Editing an antibody Fv against a Rhizobium heme-binding protein

The surface this antibody covers on the Rhizobium heme-binding protein combines a charged turn, nearby aromatic side chains and part of the final helix. Nothing here comes from a binding experiment: structures and outcomes alike are computed predictions.

Target sequence: MSKTSIVREAFAISLETATRLVSAAIASEERQSIPMSVVVVDAAGQLVHASRMDGATLLSYEVAQRKAWTAAMTGFDTDGVRHFIESDAGSLRSMPHLPGFSVVSGGLPIIVDKRCVGAIGVSGGPAPIDLAVAKVALESL

Starting Fv: VH: EVQLVESGGGLVQPGGSLRLSCAASGFTLSNLNIHWVRQAPGKGLEWVAYIRLYEKSGDYADSVKGRFTISADTSKNTAYLQMNSLRAEDTAVYYCSREALYYSPFWFFAYWGQGTLVTVSS VL: DIQMTQSPSSLSASVGDRVTITCRASQAINNDLAWYQQKPGKAPKLLIYAASSLESGVPSRFSGSGSGTDFTLTISSLQPEDFATYYCQSDSSGITFGQGTKVEIK

The two are predicted to dock like this:
């Protein structure tokens, strides 16, 4: 109680796990052979590992990054963030202007023991397929 | 594919002991928590215990605290529930379960074993 | 600790009916609520997480709504395979299940 540590411990997703997530997303049947971008960031929203498949649009990489960033910064999936800001006028008007923000479906936080250690973002197909790919990648862990 | 298989249930007298096993496959226990949930015949679901493998710690429902001990052997990818001082009210199907998903901050249970029956009867 | 109270305790319905089951938390839990389906002799199956999110592979006739203290599971058109017992669950103040709602064939 009387001691205050100058530092605190934090956990971040490993490169090995991020690489496995991206590979699982690309290999997934849920992708339906649609070329996609898959991005994994750490809990601070910084890139850990990503792939842009041949044939995926350049926009898909930018959007996947934003989905991952938003999920990491909020600790919630991008669908959940969208629902929240739609219910709060100040948030709806302000949050989309944050650099790197996206509430398009397909961003998921990576939660271990109730702590966000990173996030995954998938883009390139219809939003429900992007989300399904992100989910199956995390389920492979 | 994620799978959980319980074993070790059976008939035991009050005051007795039993150890349940939960063998996991398709994921590594060291990254996730394993929970035990029980269901008495004709009754609802009751959470029993969990083990937090990274921190090597766990917690228990008040009804079993001091009598049950949860542990794990990560080399065998198996969690255990040691049940001591068993009582008639501990009679139930015991499920092991993995917390829902890596993308939920809440503990919801996406994966369940098929359960193992423990009967505590004279 | 939070108490989770389901209503009704049981109901009878016909194939094609719209079925509504409610779950009430004794204090606010925001969206920290899941719904499970359990058939006799089987383990529970997760249907809805975070109050309204549909789990993978769950038919779209299932939906969840509510926030705070009052939550609803809706089956828009009951199918023969939906006759089961349904449970709500939260981890907000410990892991707590509702007492269950049995949906039976009329």
């Amino acid at each position: 109680m009387s001691k205050t540590s100058i530092v605190r411990e934090a956990f971040a997703i490993s490169l090995e796990t991020a690489t496995r997530l991206v590979s699982a997303a690309i290999a997934s049947e849920e992708r339906q052979s649609i070329p996609m971008s898959v991005v994994v960031v750490d809990a601070a929203g910084q890139l850990v590992h990503a792939s842009r498949m041949d044939g995926a649009t350049l926009l898909s990489y930018e959007v996947a990054q934003r989905k991952a960033w938003t999920a990491a910064m909020t600790g919630f999936d991008t669908d959940g963030v969208r629902h929240f800001i739609e219910s709060d006028a100040g948030s709806l008007r302000s949050m989309p202007h944050l650099p790197g923000f996206s509430v398009v479906s397909g961003g998921l936080p990576i939660i271990v023991d109730k702590r966000c250690v990173g996030a995954i973002g998938v883009s390139g197909g219809p939003a429900p397929i992007d989300l399904a790919v992100a989910k199956v990648a995390l389920e492979s862990l | 594919e994620v799978q959980l298989v319980e074993s070790g249930g059976g008939l035991v007298q009050p005051g007795g002991s039993l150890r349940l096993s939960c063998a996991a496959s398709g994921f590594t226990l060291s990254n996730l928590n394993i929970h035990w949930v029980r269901q008495a015949p004709g009754k609802g679901l009751e959470w029993v215990a969990y083990i937090r493998l990274y921190e090597k710690s766990g917690d228990y429902a008040d009804s079993v605290k001091g009598r049950f001990t949860i542990s794990a052997d990560t080399s065998k990818n198996t969690a255990y529930l040691q049940m001591n001082s068993l009582r008639a009210e501990d009679t139930a199907v015991y499920y092991c379960s993995r917390e829902a998903l890596y993308y939920s901050p809440f503990w919801f249970f996406a994966y369940w074993g098929q359960g193992t029956l423990v009967t505590v009867s004279s | 600790d939070i108490q989770m109270t389901q209503s009704p305790s049981s109901l009878s319905a016909s194939v094609g009916d719209r079925v509504t089951i409610t779950c009430r938390a004794s204090q606010a839990i925001n969206n920290d609520l899941a719904w499970y389906q359990q058939k006799p002799g089987k383990a529970p199956k997760l249907l809805i997480y975070a109050a309204s999110s549909l789990e993978s592979g769950v038919p779209s006739r299932f939906s969840g709504s509510g926030s705070g203290t009052d939550f609803t599971l809706t089956i828009s058109s009951l199918q023969p395979e939906d006759f089961a017992t349904y449970y709500c669950q939260s981890d907000s103040s410990g892991i707590t299940f509702g007492q269950g709602t049995k949906v039976e064939i009329k």

Numbering runs sequentially along each chain, without an antibody numbering scheme. Residues marked heavy or light belong to the binder. Each mutant is built on and compared with the reference, meaning the best design so far.

Mutant 1. Heavy Y102F may render the binder less potent than the reference. This CDR-H3 tyrosine rests against target L138, and with phenylalanine there is no reliable pose. Only the hydroxyl is removed, so it may matter, although the starting contacts show no hydrogen bond for it.

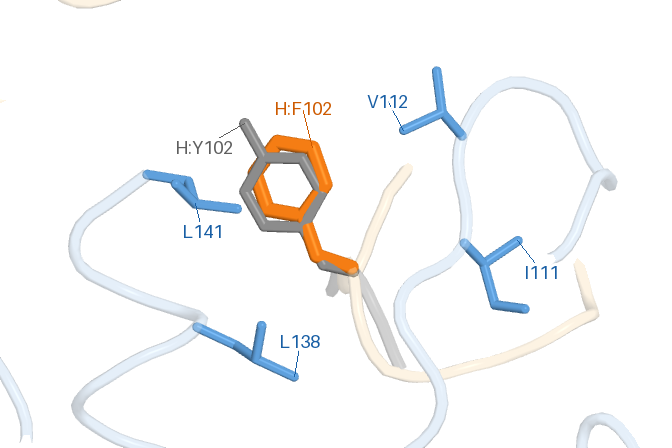
Heavy Y102F near target I111, V112, L138 and L141, with the old side chain gray, the new one orange and target residues blue. Dashes in these pictures mark polar contacts in a single prediction; the text counts only contacts that most of the models share.

Mutant 2. When heavy Y54K/P105E is modeled, the complex is greatly destabilized. In the reference, heavy Y54 in CDR-H2 lies against target F11, and heavy P105 in CDR-H3 against target F76. The mutant cannot be placed with confidence. Trading two rings for charges beside phenylalanines plausibly costs nonpolar contact, but the blame cannot be divided between the edits.

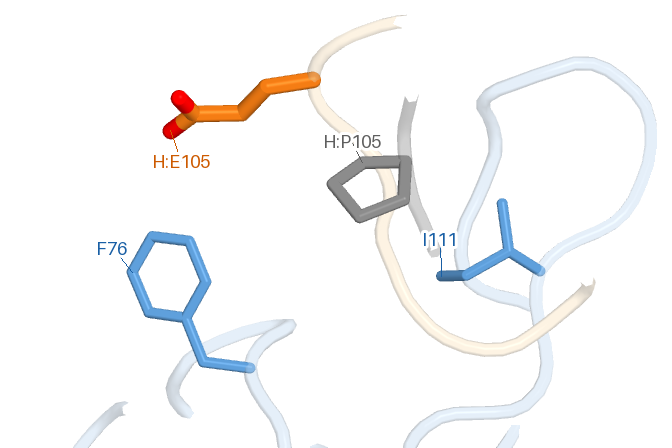
Heavy P105E with target F76 and I111.

Mutant 3. Heavy R52T/S104T is predicted to weaken binding. Heavy R52 in CDR-H2 leans on target D113 and forms a salt bridge with it, while heavy S104 in CDR-H3 only grazes target I111. No dependable pose emerges. Threonine cannot replace arginine's reach or charge, though the added branch at heavy 104 could also contribute.

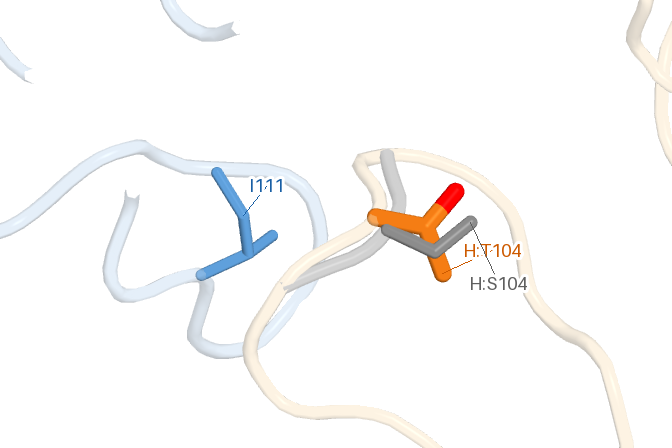
Heavy S104T beside target I111.

Mutant 4. Heavy W107L may leave the binder less potent than the reference. The CDR-H3 tryptophan lies against target K114, and the leucine version has no trustworthy placement. A broad aromatic face suits lysine's long, positively tipped side chain, and leucine's hydrophobicity alone seems a poor substitute.

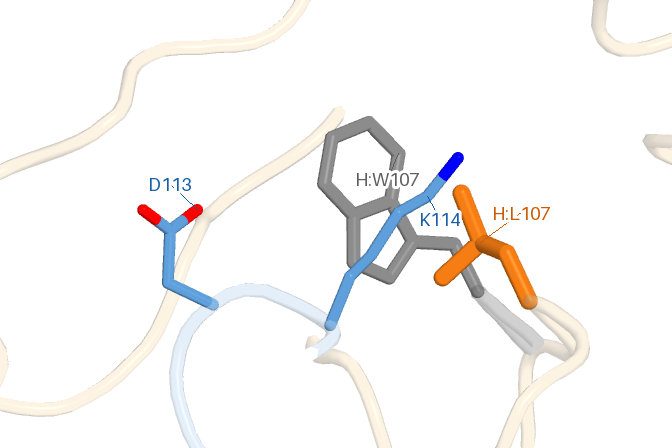
Heavy W107L with target D113 and K114.

Mutant 5. With heavy N31D modeled, the complex is stabilized. This CDR-H1 position just brushes target V112 both before and after, so the contacts do not explain the gain. The edit is carried forward into the new reference.

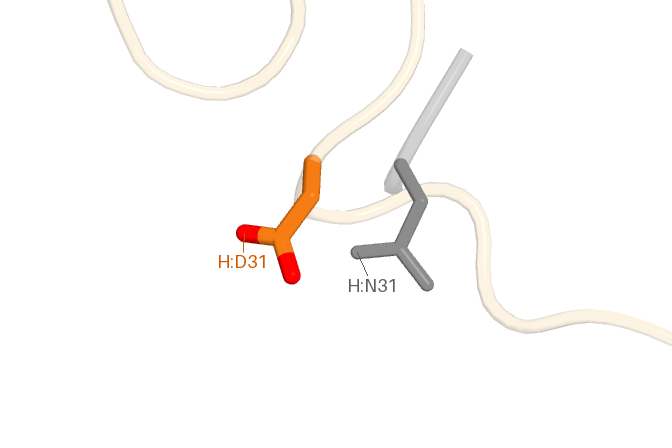
Heavy N31D, with no target residue near enough to be drawn.

Mutant 6. Heavy R98E is expected to weaken binding sharply. Heavy R98, at the base of CDR-H3, hydrogen bonds to the backbone of target L141, and the mutant yields no convincing pose. Glutamate cannot donate that bond, and its negative charge probably sits badly near a helix end that carries target E139.

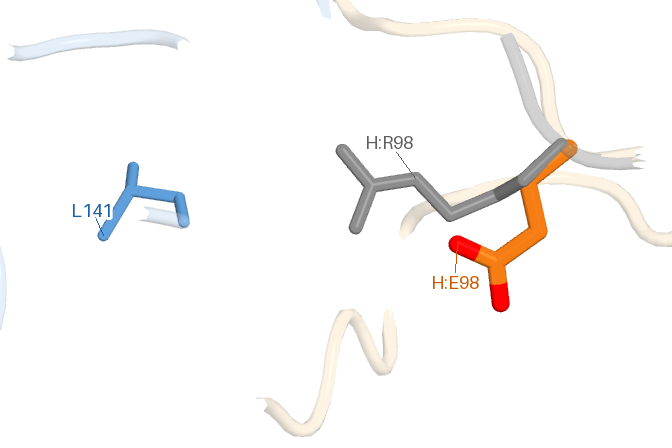
Heavy R98E and target L141, with the mutant laid onto the earlier design's pose.

Mutant 7. Heavy S104G may make the binder more potent than the reference. Serine only skims target I111, and glycine lightly touches both that residue and target G75. The larger changes are around it: heavy Y102 gains packing against target L108, and heavy P105 and F106 settle against target F76, while heavy R98 loses its bond to target L141. Glycine's small size and backbone freedom may let CDR-H3 seat more closely. This becomes the reference.

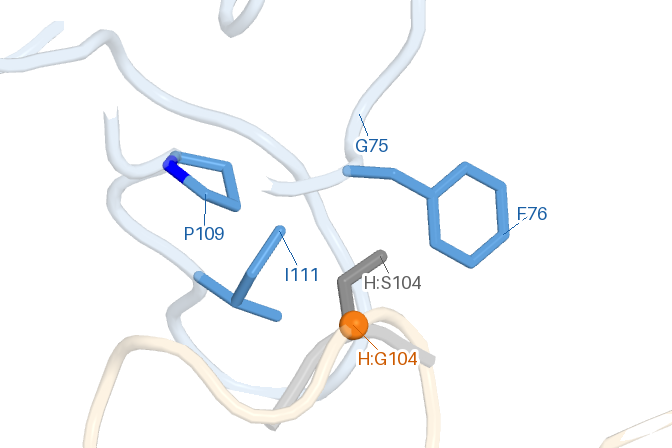
Heavy S104G among target G75, F76, P109 and I111.

Mutant 8. Modeling heavy F27Y gives a destabilized complex. The CDR-H1 ring goes from slight contact with target L141 to real packing, and heavy R52 gains packing against target D113. However, light L54 loses a backbone hydrogen bond to target K135. That loss may outweigh the gains, which shows why the whole interface needs checking after a local edit.

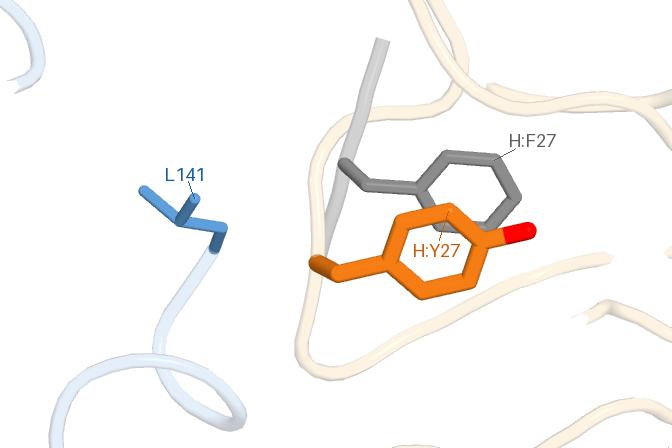
Heavy F27Y next to target L141.

Mutant 9. Heavy W107D weakens predicted binding. Aspartate forms a salt bridge with target K114, but gives up the tryptophan's packing against it. That lysine already pairs with light D91 in the starting design, so a second acid may add too little to pay for the missing ring.

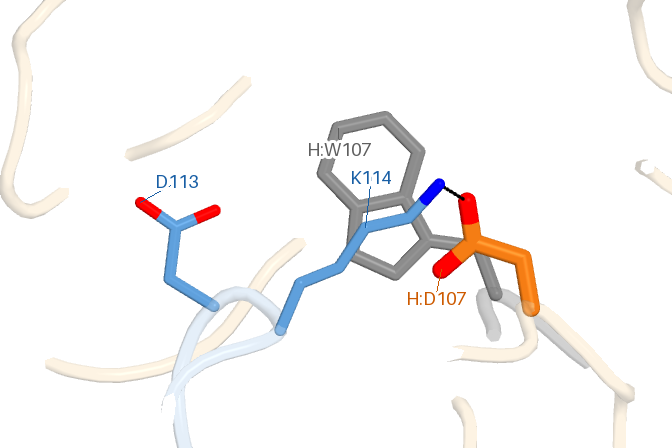
Heavy W107D with target D113 and K114.

Mutant 10. Heavy Y54H/light Y49D may render the binder far less potent than the reference. Heavy Y54 lies against target F11, and the framework residue light Y49 hydrogen bonds to target K135. The mutant's pose is too uncertain to read. Histidine offers a smaller, more polar ring, and aspartate may be too short to stand in for tyrosine despite complementing lysine's charge. Either edit could be responsible.

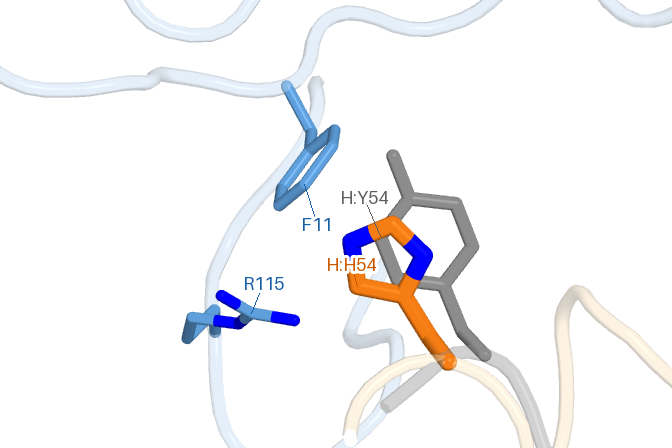
Heavy Y54H near target F11 and R115.

Mutant 11. When heavy L101F/light S56L is modeled, the complex is stabilized. Heavy 101 in CDR-H3 keeps its backbone-to-backbone hydrogen bond with target I111, and its packing expands from target L141 alone to V112, L138 and L141. The larger ring appears to fill this hydrophobic patch between strand and helix. In CDR-L2, light 56 trades a hydrogen bond to target E139 for packing against target A132 and K135. Both changes are chemically sensible, but neither is tested alone. Both pass into the new reference.

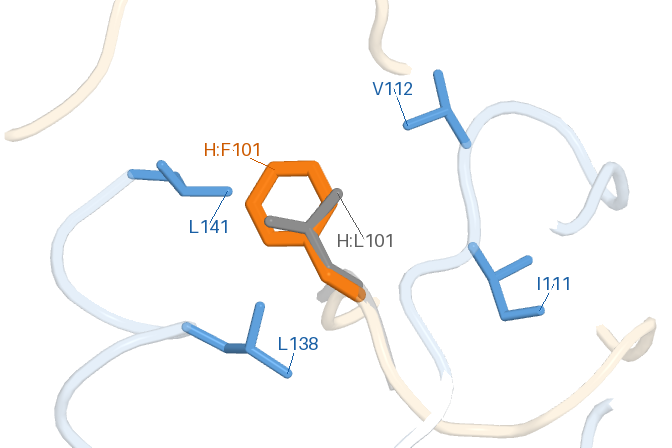
Heavy L101F among target I111, V112, L138 and L141.

Mutant 12. Heavy Y54R leaves predicted binding about unchanged. Arginine keeps only a glancing contact with target F11. Heavy E55 loses its salt bridge to target R115, but heavy R52 also escapes the like charge of that residue, so the effects may cancel. Tyrosine is apparently not essential here, which cautions against blaming heavy 54 for mutants 2 and 10. The reference stays.

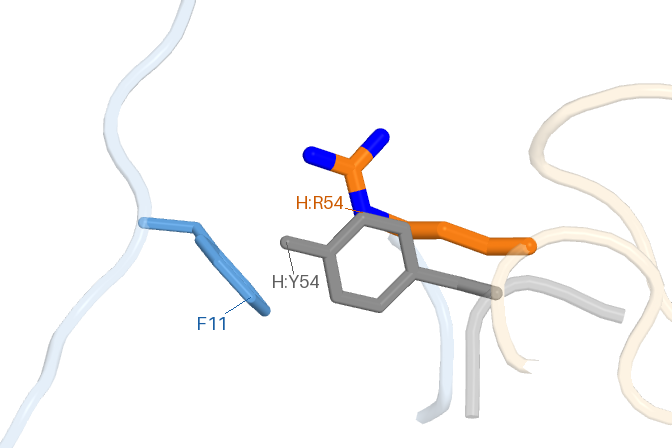
Heavy Y54R beside target F11.

Mutant 13. Heavy G104F may make the binder much less potent than the reference. Glycine sits lightly against target G75, F76 and I111, whereas phenylalanine retains only the faint touch on I111. Together with the gain from serine to glycine, this suggests a tight spot where bulk holds the loop away from the target.

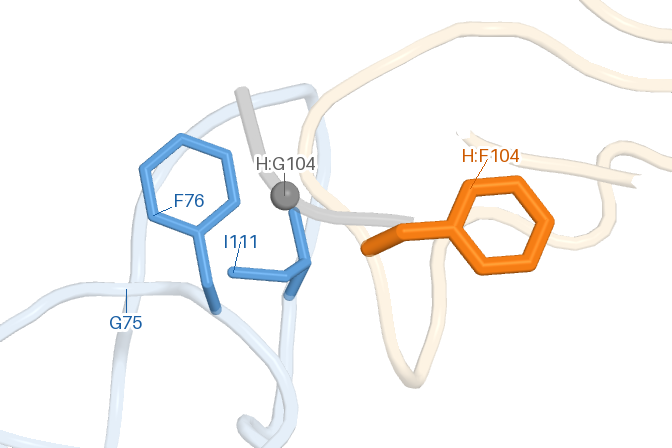
Heavy G104F with target G75, F76 and I111.

Mutant 14. Modeled with heavy W107E, the complex is destabilized. Glutamate keeps packing against target K114 and adds a salt bridge. Nearby, heavy Y54 gains contact with target D113, but heavy N33 loses its hydrogen bond to it. Leucine, aspartate and glutamate all fall short at heavy 107, so tryptophan's large aromatic surface is probably what counts.

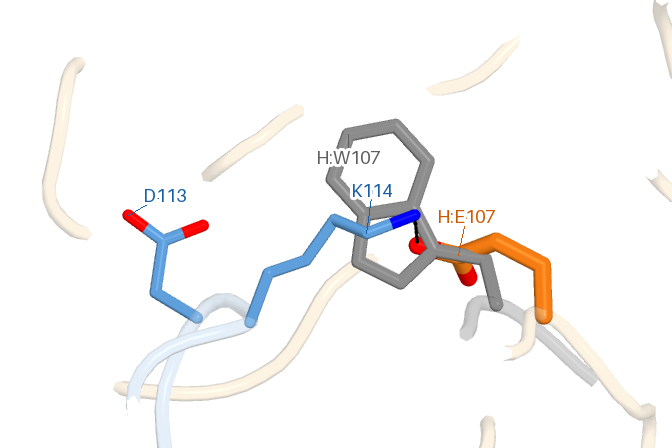
Heavy W107E with target D113 and K114.

Mutant 15. Heavy S30G is predicted to strengthen binding. Neither residue at this CDR-H1 position makes lasting contact with the target, but heavy F101 gains a backbone hydrogen bond to target E139. The effect is presumably indirect, perhaps a small adjustment of neighboring loops. The edit is kept.

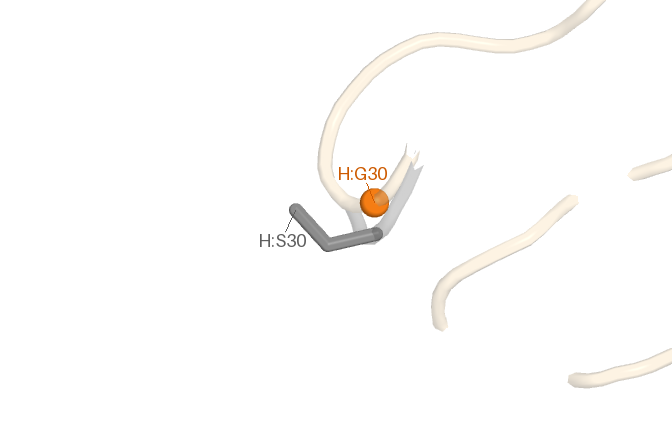
Heavy S30G, with no target residue within drawing range.

Mutant 15 is the best design overall, carrying heavy S30G/N31D/L101F/S104G and light S56L. Its modeled interface is confident, and its predicted binding is far better than that of the starting Fv.

Final Fv: VH: EVQLVESGGGLVQPGGSLRLSCAASGFTLGDLNIHWVRQAPGKGLEWVAYIRLYEKSGDYADSVKGRFTISADTSKNTAYLQMNSLRAEDTAVYYCSREAFYYGPFWFFAYWGQGTLVTVSS VL: DIQMTQSPSSLSASVGDRVTITCRASQAINNDLAWYQQKPGKAPKLLIYAASSLELGVPSRFSGSGSGTDFTLTISSLQPEDFATYYCQSDSSGITFGQGTKVEIK

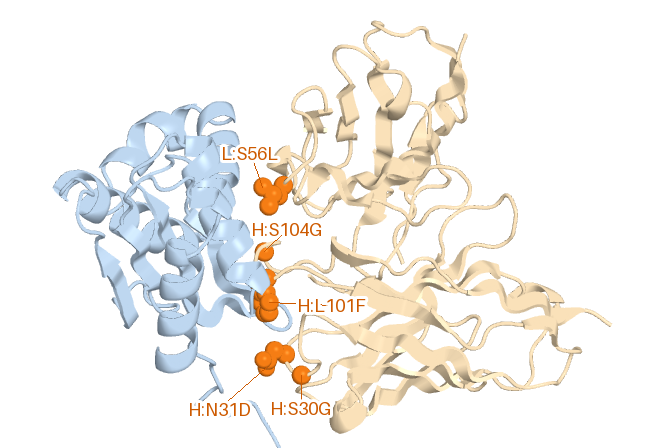
The final complex, with the target pale blue, the binder pale orange and side chains that differ from the start shown as orange spheres.

For this target, the predictions favor an aromatic CDR-H3. Heavy F101 covers target V112, L138 and L141 while its backbone pairs with target I111. Heavy Y102 lies across target L108 and the final helix, heavy P105 and F106 cover target F76, and heavy W107 rests on target K114. Glycine is preferred at heavy 104, and also away from the contact surface at heavy 30.

Around that core, the models favor matched polar partners: heavy N33 and R52 for target D113, heavy E55 for target R115, light D91 for target K114, and heavy R98 and Y111 for target E139. Target K135 is met by light Y49, L54 and E55, with light L56 adding nonpolar contact. Aspartate is preferred over asparagine at heavy 31 for unclear reasons, and heavy 54 tolerates arginine.

The predictions argue against bulk at heavy 104, an acid at heavy 98, removing the hydroxyl at heavy 102 or adding one at heavy 27, and giving up heavy W107, even for a new salt bridge.